# Shaping a minibinder against a bacterial carbonic anhydrase

The target is a carbonic anhydrase from the Terrabacteria group, possibly a single domain of the protein.

Target sequence: MIERAQKALDILLEGNERFTKGESTVSNRCVETLKAHKDGQSPIACIVTCSDSRVIPEMIFDKGFGELFVVRCAGAVIGENILESVEYAVDHLKVPLVMVLSHDDCGVMKAAKAMYPKEPDHLQLLIRSVYEIIDSETECYNELARDYTLTKKRKLLKRSAILRQAHSEGKFEIVRGYLSFEDGKVSILN

Starting minibinder, 63 residues: MATPEELDRMTANQLADYLYENPDAIGEVTDDPDFKRLLIRKHERRHGHLSPEQRAAFERALQ

The two are predicted to dock like this:
């Protein structure tokens, strides 16, 4: 992993450790911090994650204004808008790290597992995306959420020449994270 | 034999099925060793135990 990306990851995991211990810092979330970024932003990472109300990257990584570029939607399904947002973070903002973050008890994973093997409606794009990886042997929706991060990583690199080139040139790294609701810990998946 | 463009559009489930008949293609499908392990696991769950030929191809791709 390139040095800038490893440093960003260490910062995120240190912040997550503070969060899990109840030692979060609050001073970086005031209006003065926002004003300090009025002319621009330099986030250390792009977080691609679910819109689940329990998954708040700044809280779980103990970060404030200007520190993270957050891309959220239900299930964090990689569509055109998410892809272009990640391209902006990597190509324009020069973030060294993109984290694809999944979590416990994801509503989209649960809905897909409950519906399987029935064909989802054409308007259920989020469930249809999970159907790319769900099969008859899928037993646990939390394990499905972990495996699904591999599909998201693949889509980022296969569907974006910008991301593929930047990644091959060593300008950023993609990591896969998983948030446990039992202790608030983010684990890095391998 | 699927083209690189066709492989890029396949889902993980479709790739696992494709690799049943084309085990040597796993390195062409992806450079990511974690995605290779996912595909191998899905292959075993969907098609049963690996043949000696399939095992040899997949082991080479993970080295």
């Amino acid at each position: 992993m390139i040095e800038r990306a490893q440093k960003a990851l260490d910062i995120l995991l240190e912040g997550n450790e503070r969060f899990t211990k109840g030692e979060s810092t609050v001073s970086n979330r005031c209006v003065e911090t926002l004003k300090a970024h009025k002319d621009g932003q330099s986030p250390i990472a792009c977080i691609v994650t679910c819109s689940d109300s329990r998954v708040i990257p700044e809280m779980i990584f103990d970060k404030g204004f200007g520190e993270l570029f957050v891309v959220r939607c239900a299930g964090a399904v990689i569509g055109e808008n998410i892809l272009e947002s990640v391209e902006y973070a990597v190509d324009h903002l020069k973030v060294p790290l993109v984290m694809v973050l999944s979590h416990d008890d994801c509503g989209v994973m649960k809905a897909a597992k409950a519906m399987y093997p029935k064909e989802p409606d054409h308007l259920q794009l989020l469930i249809r995306s999970v159907y790319e990886i769900i099969d008859s042997e899928t037993e646990c929706y939390n394990e499905l959420a972990r495996d699904y991060t591999l599909t998201k990583k693949r889509k980022l690199l296969k569907r974006s020449a910008i991301l593929r080139q930047a990644h091959s040139e060593g300008k950023f790294e993609i990591v896969r994270g998983y948030l446990s609701f039992e202790d608030g810990k983010v684990s890095i998946l391998n | 034999m699927a083209t690189p463009e066709e492989l890029d559009r396949m889902t993980a489930n479709q790739l696992a099925d494709y690799l049943y008949e084309n085990p040597d293609a796993i390195g062409e499908v992806t450079d990511d060793p974690d995605f290779k392990r996912l595909l191998i696991r899905k292959h075993e769950r969907r098609h049963g135990h690996l043949s000696p030929e399939q095992r040899a191809a997949f082991e080479r791709a993970l080295q």

The site mixes helix and loop. Along one edge, the target's E132, I133, I134, D135 and E137 offer acidic side chains, a hydrophobic one and accessible backbone. Nearby, the target's D147, L150, K153, R154 and K158 form a helical surface, flanked by R176 and N190. The binder meets this site with its first helix, the start of its second, part of its third and one face of its fourth.

Nothing here has been tested at the bench: all structures and effects on binding are computed. Each variant is built on, and compared with, the best design so far, called the template.

## D8Q

D8Q on the binder lowers predicted binding relative to the template. D8, in helix 1, rests against the target's K158 and forms a salt bridge with it. Glutamine is still polar but has no negative charge, which may be a handicap beside this basic patch. The variant has no reliable pose, so its new contacts are unknown. The template keeps D8.

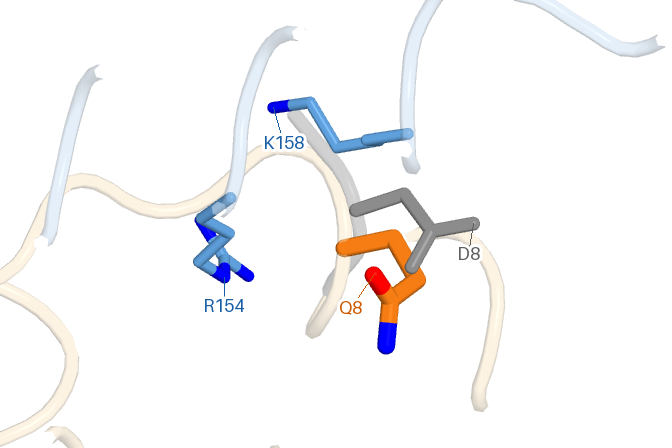
D8Q near the target's R154 and K158, with the old side chain gray, the new one orange and target residues blue. Only one of the repeated predictions is pictured each time, with dashes for its possible hydrogen bonds; the text follows the consensus of the predictions, so the two can differ.

## N13Y

The N13Y variant's affinity is estimated to be far lower than the template's. N13, in helix 2, hydrogen-bonds to the backbone of the target's E132 and I134, pairs its own backbone with that of E132, and lies against I133. Asparagine's short amide can both donate and accept hydrogen bonds, a good match for exposed backbone. A tyrosine ring probably cannot reproduce that geometry, and no trustworthy pose emerges. N13 stays.

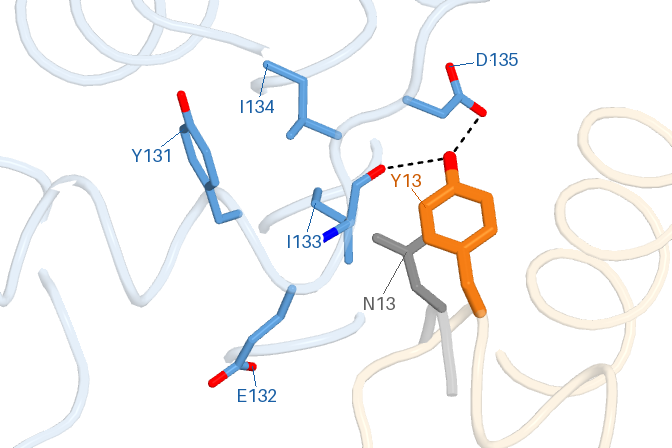
N13Y beside the target's Y131 through D135.

## L7E + T11Y + T30Q

In simulations of the complex, L7E + T11Y + T30Q is predicted to bind far less favorably than the template. In helix 1, the binder's L7 makes a backbone hydrogen bond to the target's R154. Of the two loop residues, T11 sits against the target's E132 and T30 only grazes R154. The replacements add charge and bulk together and leave the binder's placement uncertain, so none can be singled out as the cause. The set is dropped.

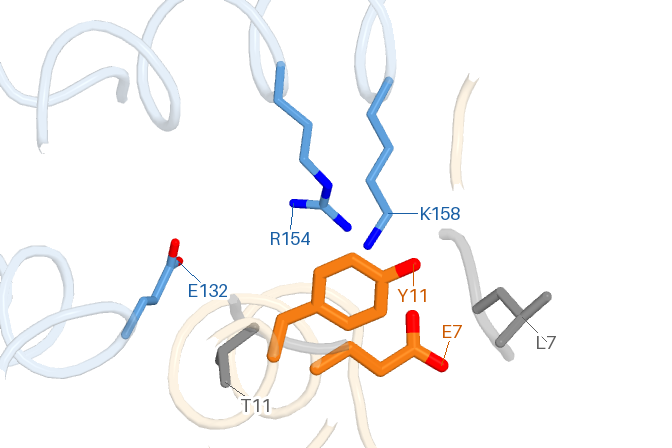
T11Y and L7E with the target's E132, R154 and K158.

## R9A

For R9A, the predicted verdict on binding is favorable. Position 9 is in helix 1, and neither arginine nor alanine keeps a steady contact with the target, so the contacts do not explain the gain. Alanine may stabilize the helix, or removing a positive charge may ease the approach to the target's R154 and K158. R9A joins the template.

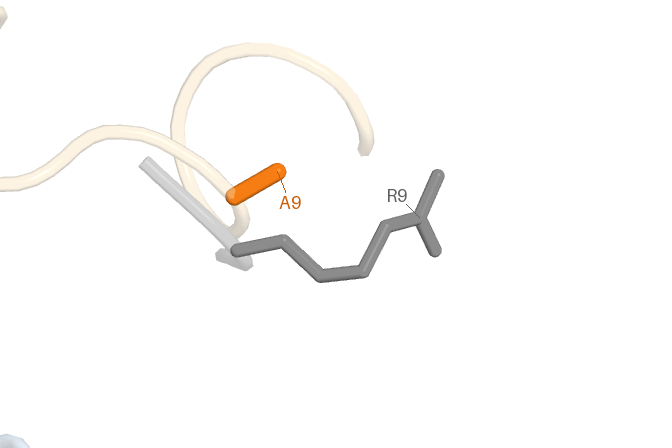
R9A, with no target residue close enough to be drawn.

## N13S

The expected effect of N13S on affinity is strongly detrimental. Serine is small and polar, but its hydroxyl has a shorter reach than asparagine's amide and probably cannot span the backbone of the target's E132 and I134. The variant cannot be placed with confidence. Together with N13Y, this suggests that the position needs a particular shape, and that avoiding bulk is not enough. The template is unchanged.

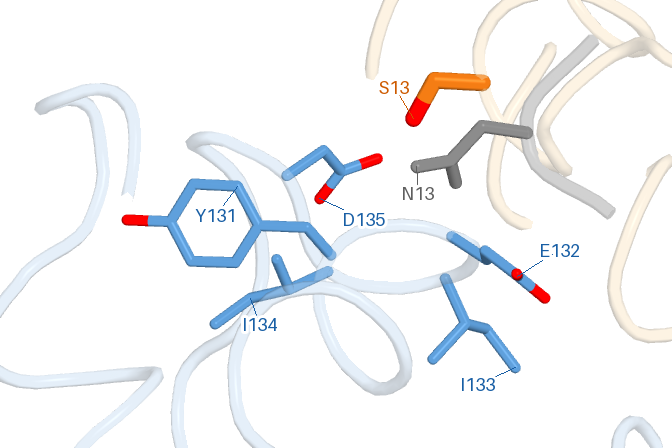
N13S beside the target's Y131 through D135.

## N13H + L15M + L38A

Versus the template, N13H + L15M + L38A is predicted to bind far worse. Histidine puts a ring in place of the amide that holds the target's backbone. L15, in helix 2, merely brushes the target's R154, whereas L38, in helix 4, packs against I133, D147 and L150, a surface alanine would cover poorly. Changes at 13 and 38 are both plausible causes, but they are not separated and there is no dependable pose to inspect. None of the replacements is kept.

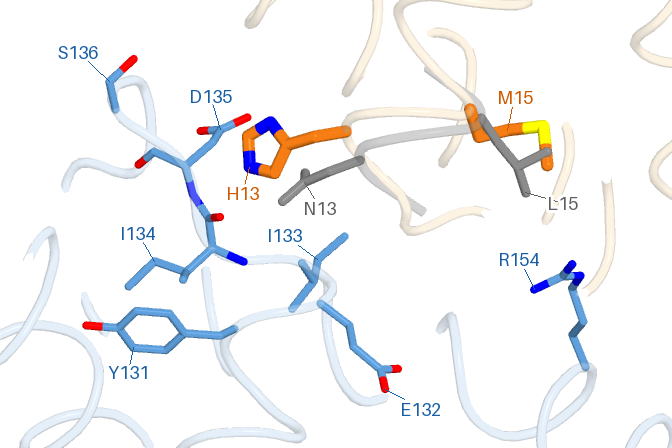
N13H and L15M, with the variant laid onto the earlier design's pose, near the target's Y131 through S136 and R154.

## L15F

With L15F, predicted binding goes down against the template. Leucine's faint touch on the target's R154 disappears, and phenylalanine finds no steady partner. So small a change in contacts hardly explains the result; the larger ring may instead disturb the binder's own packing. L15 remains.

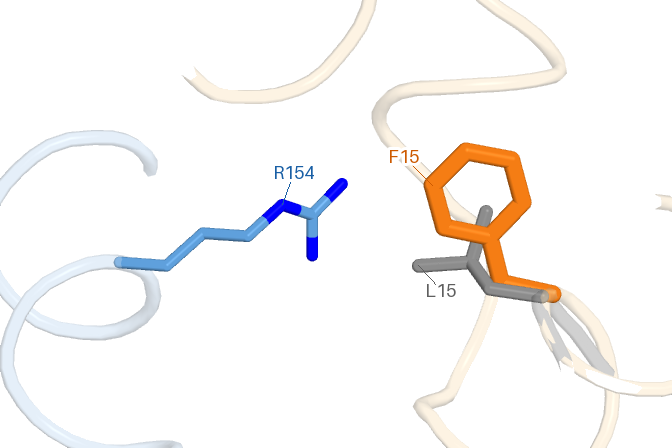
L15F near the target's R154.

## M10W

The estimated affinity of M10W falls far below the template's. M10, in the loop after helix 1, makes a backbone hydrogen bond to the target's R154, while W10 is left with only marginal contact there. Tryptophan has the same backbone atoms, so its bulk presumably shifts the loop. The template keeps M10.

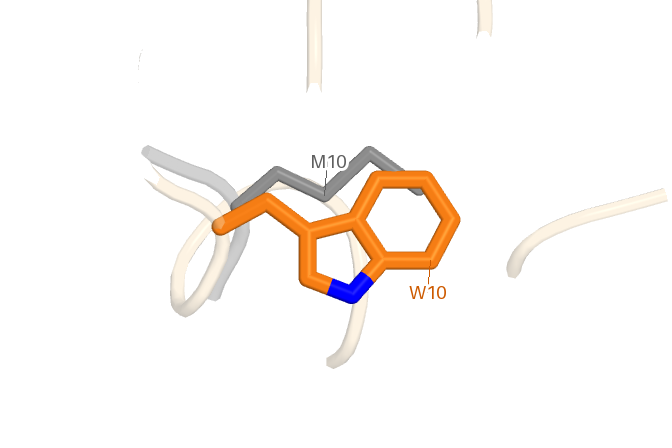
M10W, with no target residue within drawing range.

## N13H + R37Q + R46Q

In the modelled complex, N13H + R37Q + R46Q is expected to bind much less favorably than the template. Besides changing the amide at 13, it neutralizes two arginines in helix 4. R37 scarcely reaches the target's N190, but R46 forms a salt bridge with D135 that glutamine cannot make. The pose is unresolved, and with N13 also replaced, the cost of losing either arginine is unknown. The variant is set aside.

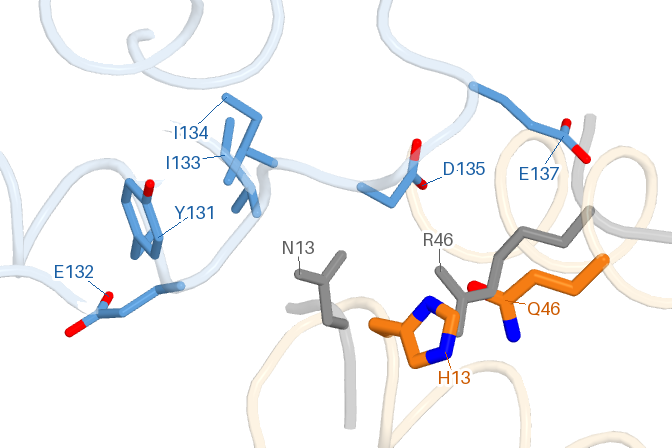
N13H and R46Q with the target's Y131 through D135 and E137.

## R41H

For R41H, the computed binding verdict is strongly unfavorable. R41 extends from helix 4 to form a salt bridge with the target's D147. Histidine is shorter and mostly uncharged at neutral pH, and the variant has no convincing pose. Because this replacement is made alone, it suggests that reach and positive charge matter here. R41 stays.

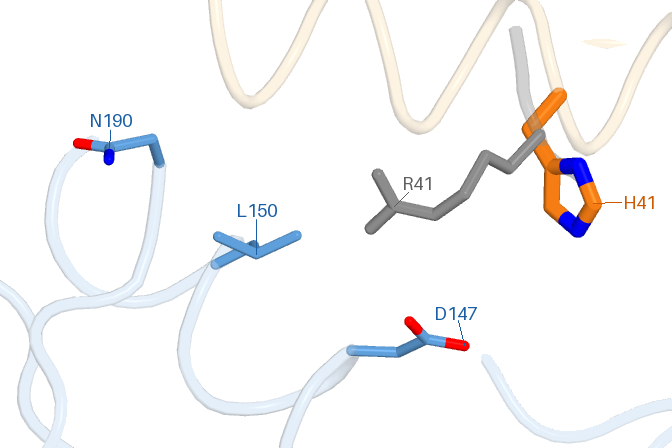
R41H with the target's D147, L150 and N190.

## N13D + D31S + L38F

The predicted effect of N13D + D31S + L38F on affinity is severely detrimental. Aspartate keeps asparagine's shape, but its side chain cannot donate hydrogen bonds and brings negative charge near the target's E132 and D135. Phenylalanine may crowd the space L38 fills against the target's I133 and L150, while the binder's loop residue D31 has no steady contact to lose. With no reliable pose and simultaneous changes, these remain hypotheses. The template stands.

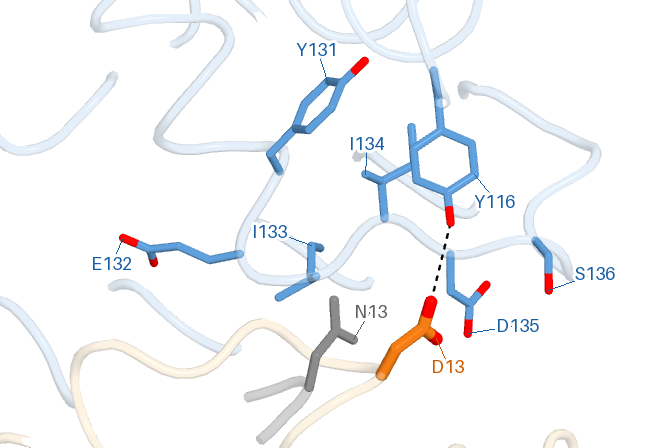
N13D with the target's Y116 and Y131 through S136.

## A12D + D34E + F35Y

Compared with the template, A12D + D34E + F35Y is expected to bind better. In helix 2, A12 only skims the target's E132, I133 and T151. D12 packs against them, adds a backbone hydrogen bond with E132 and forms a salt bridge with K155, although it also sits close to the like charge of E132.

In helix 4, E34 stays against the target's N190 but lacks the salt bridge that D34 makes with R176. Y35 lies on T151 and R154, just as F35 does. The target's R154 also changes partners: it loses backbone hydrogen bonds from the binder's D8 and M10, and gains one from V29 along with a salt bridge to D8. D12 is a tempting explanation for the gain, but no variant isolates it. All three replacements enter the template.

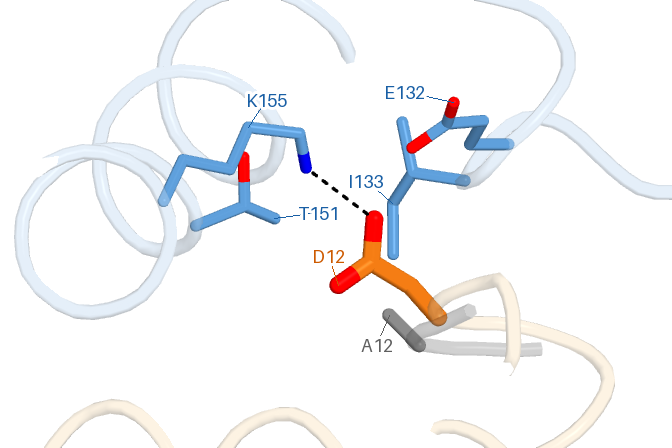
A12D with the target's E132, I133, T151 and K155.

## K36I

K36I raises predicted binding above the template's. Neither lysine nor isoleucine at this helix 4 position holds a steady contact with the target. Some contacts elsewhere even fade: the binder's L7 loses its backbone hydrogen bond to R154, D12 its packing on E132, and L38 its packing on I133. The contacts therefore do not account for the gain, which may arise within the binder's fold. K36I is carried forward.

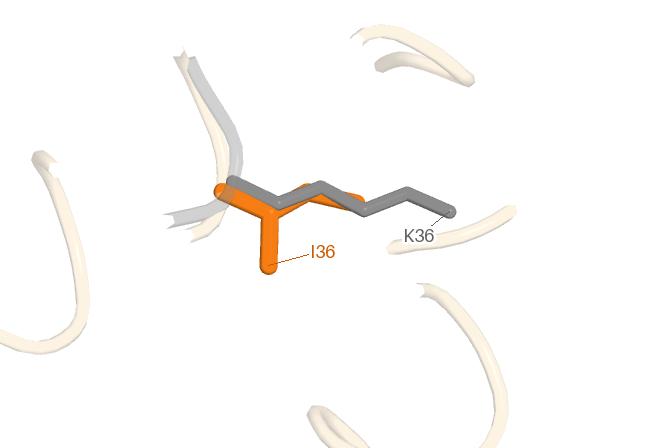
K36I, with no target residue near enough to be shown.

## L7I

The L7I variant's affinity is estimated to be close to the template's. By now the binder's L7 only grazes the target's R154, and isoleucine does the same. Exchanging similar hydrophobic side chains at the edge of the interface appears to matter little, and L7 is retained.

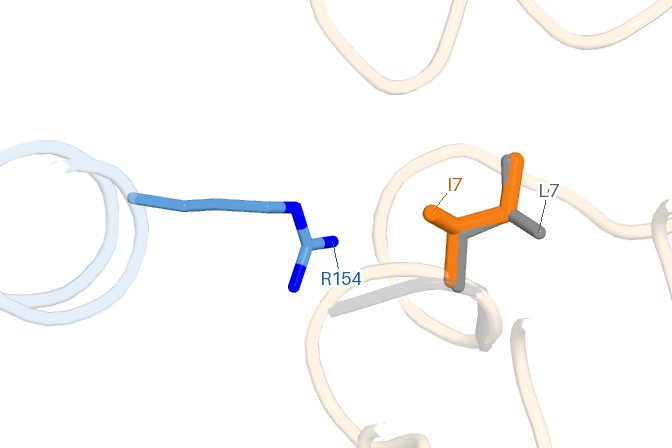
L7I near the target's R154.

## N13K

In simulations, N13K is predicted to bind less favorably than the template. Here N13 hydrogen-bonds to the backbone of the target's Y131, E132 and I134 and packs on I133. K13 keeps only the backbone-to-backbone bond with E132. Elsewhere, the binder's D12 and V29 lose their backbone bonds to E132 and R154 respectively, while L7 regains its bond to R154 and K42 picks up T138 and D147. These gains apparently do not make up for the missing amide, and N13 is kept.

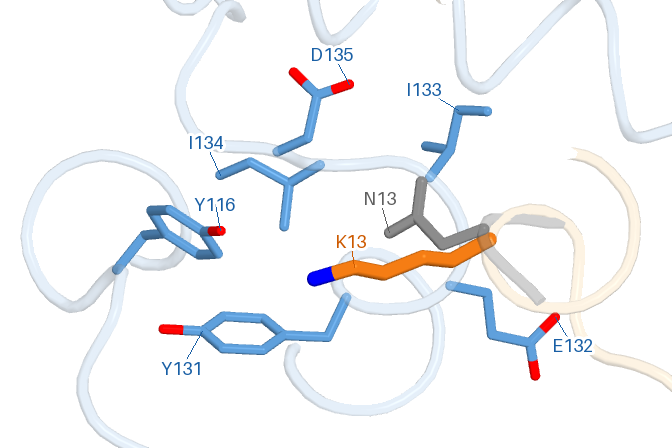
N13K with the target's Y116 and Y131 through D135.

## The resulting design

The best design is R9A + A12D + D34E + F35Y + K36I. It is predicted to bind far better than the starting minibinder, and its interface is modelled with confidence.

Final sequence: MATPEELDAMTDNQLADYLYENPDAIGEVTDDPEYIRLLIRKHERRHGHLSPEQRAAFERALQ

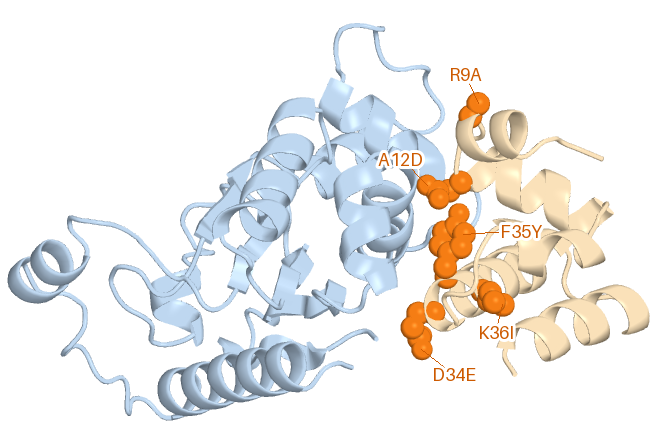
The final complex, with the target pale blue, the binder pale orange and side chains that differ from the start as orange spheres.

## What this target wants

The predictions favor asparagine at binder position 13, where its amide meets the backbone of the target's Y131, E132 and I134. Tyrosine, serine and lysine each do worse alone, and histidine and aspartate appear only in losing combinations. Next door, the favored design has aspartate at 12, paired with the target's K155.

Along helix 4, the predictions favor long, positive side chains facing the target's acids. The evidence is clearest for R41 against D147; in the final model, K42 also pairs with D135 and R45 with E143. Packing comes from the binder's L38 on the target's L150, and from an aromatic ring at 35 on T151 and R154, though neither position is varied alone. Near the target's R154 and K158, aspartate at binder position 8 is preferred to glutamine.

The predictions argue against large aromatic rings at binder positions 10, 13 and 15, and against giving up the charge at 8 or 41. They also reward changes outside the contact surface, where alanine at 9 and isoleucine at 36 each improve modelled binding without any steady contact with the target.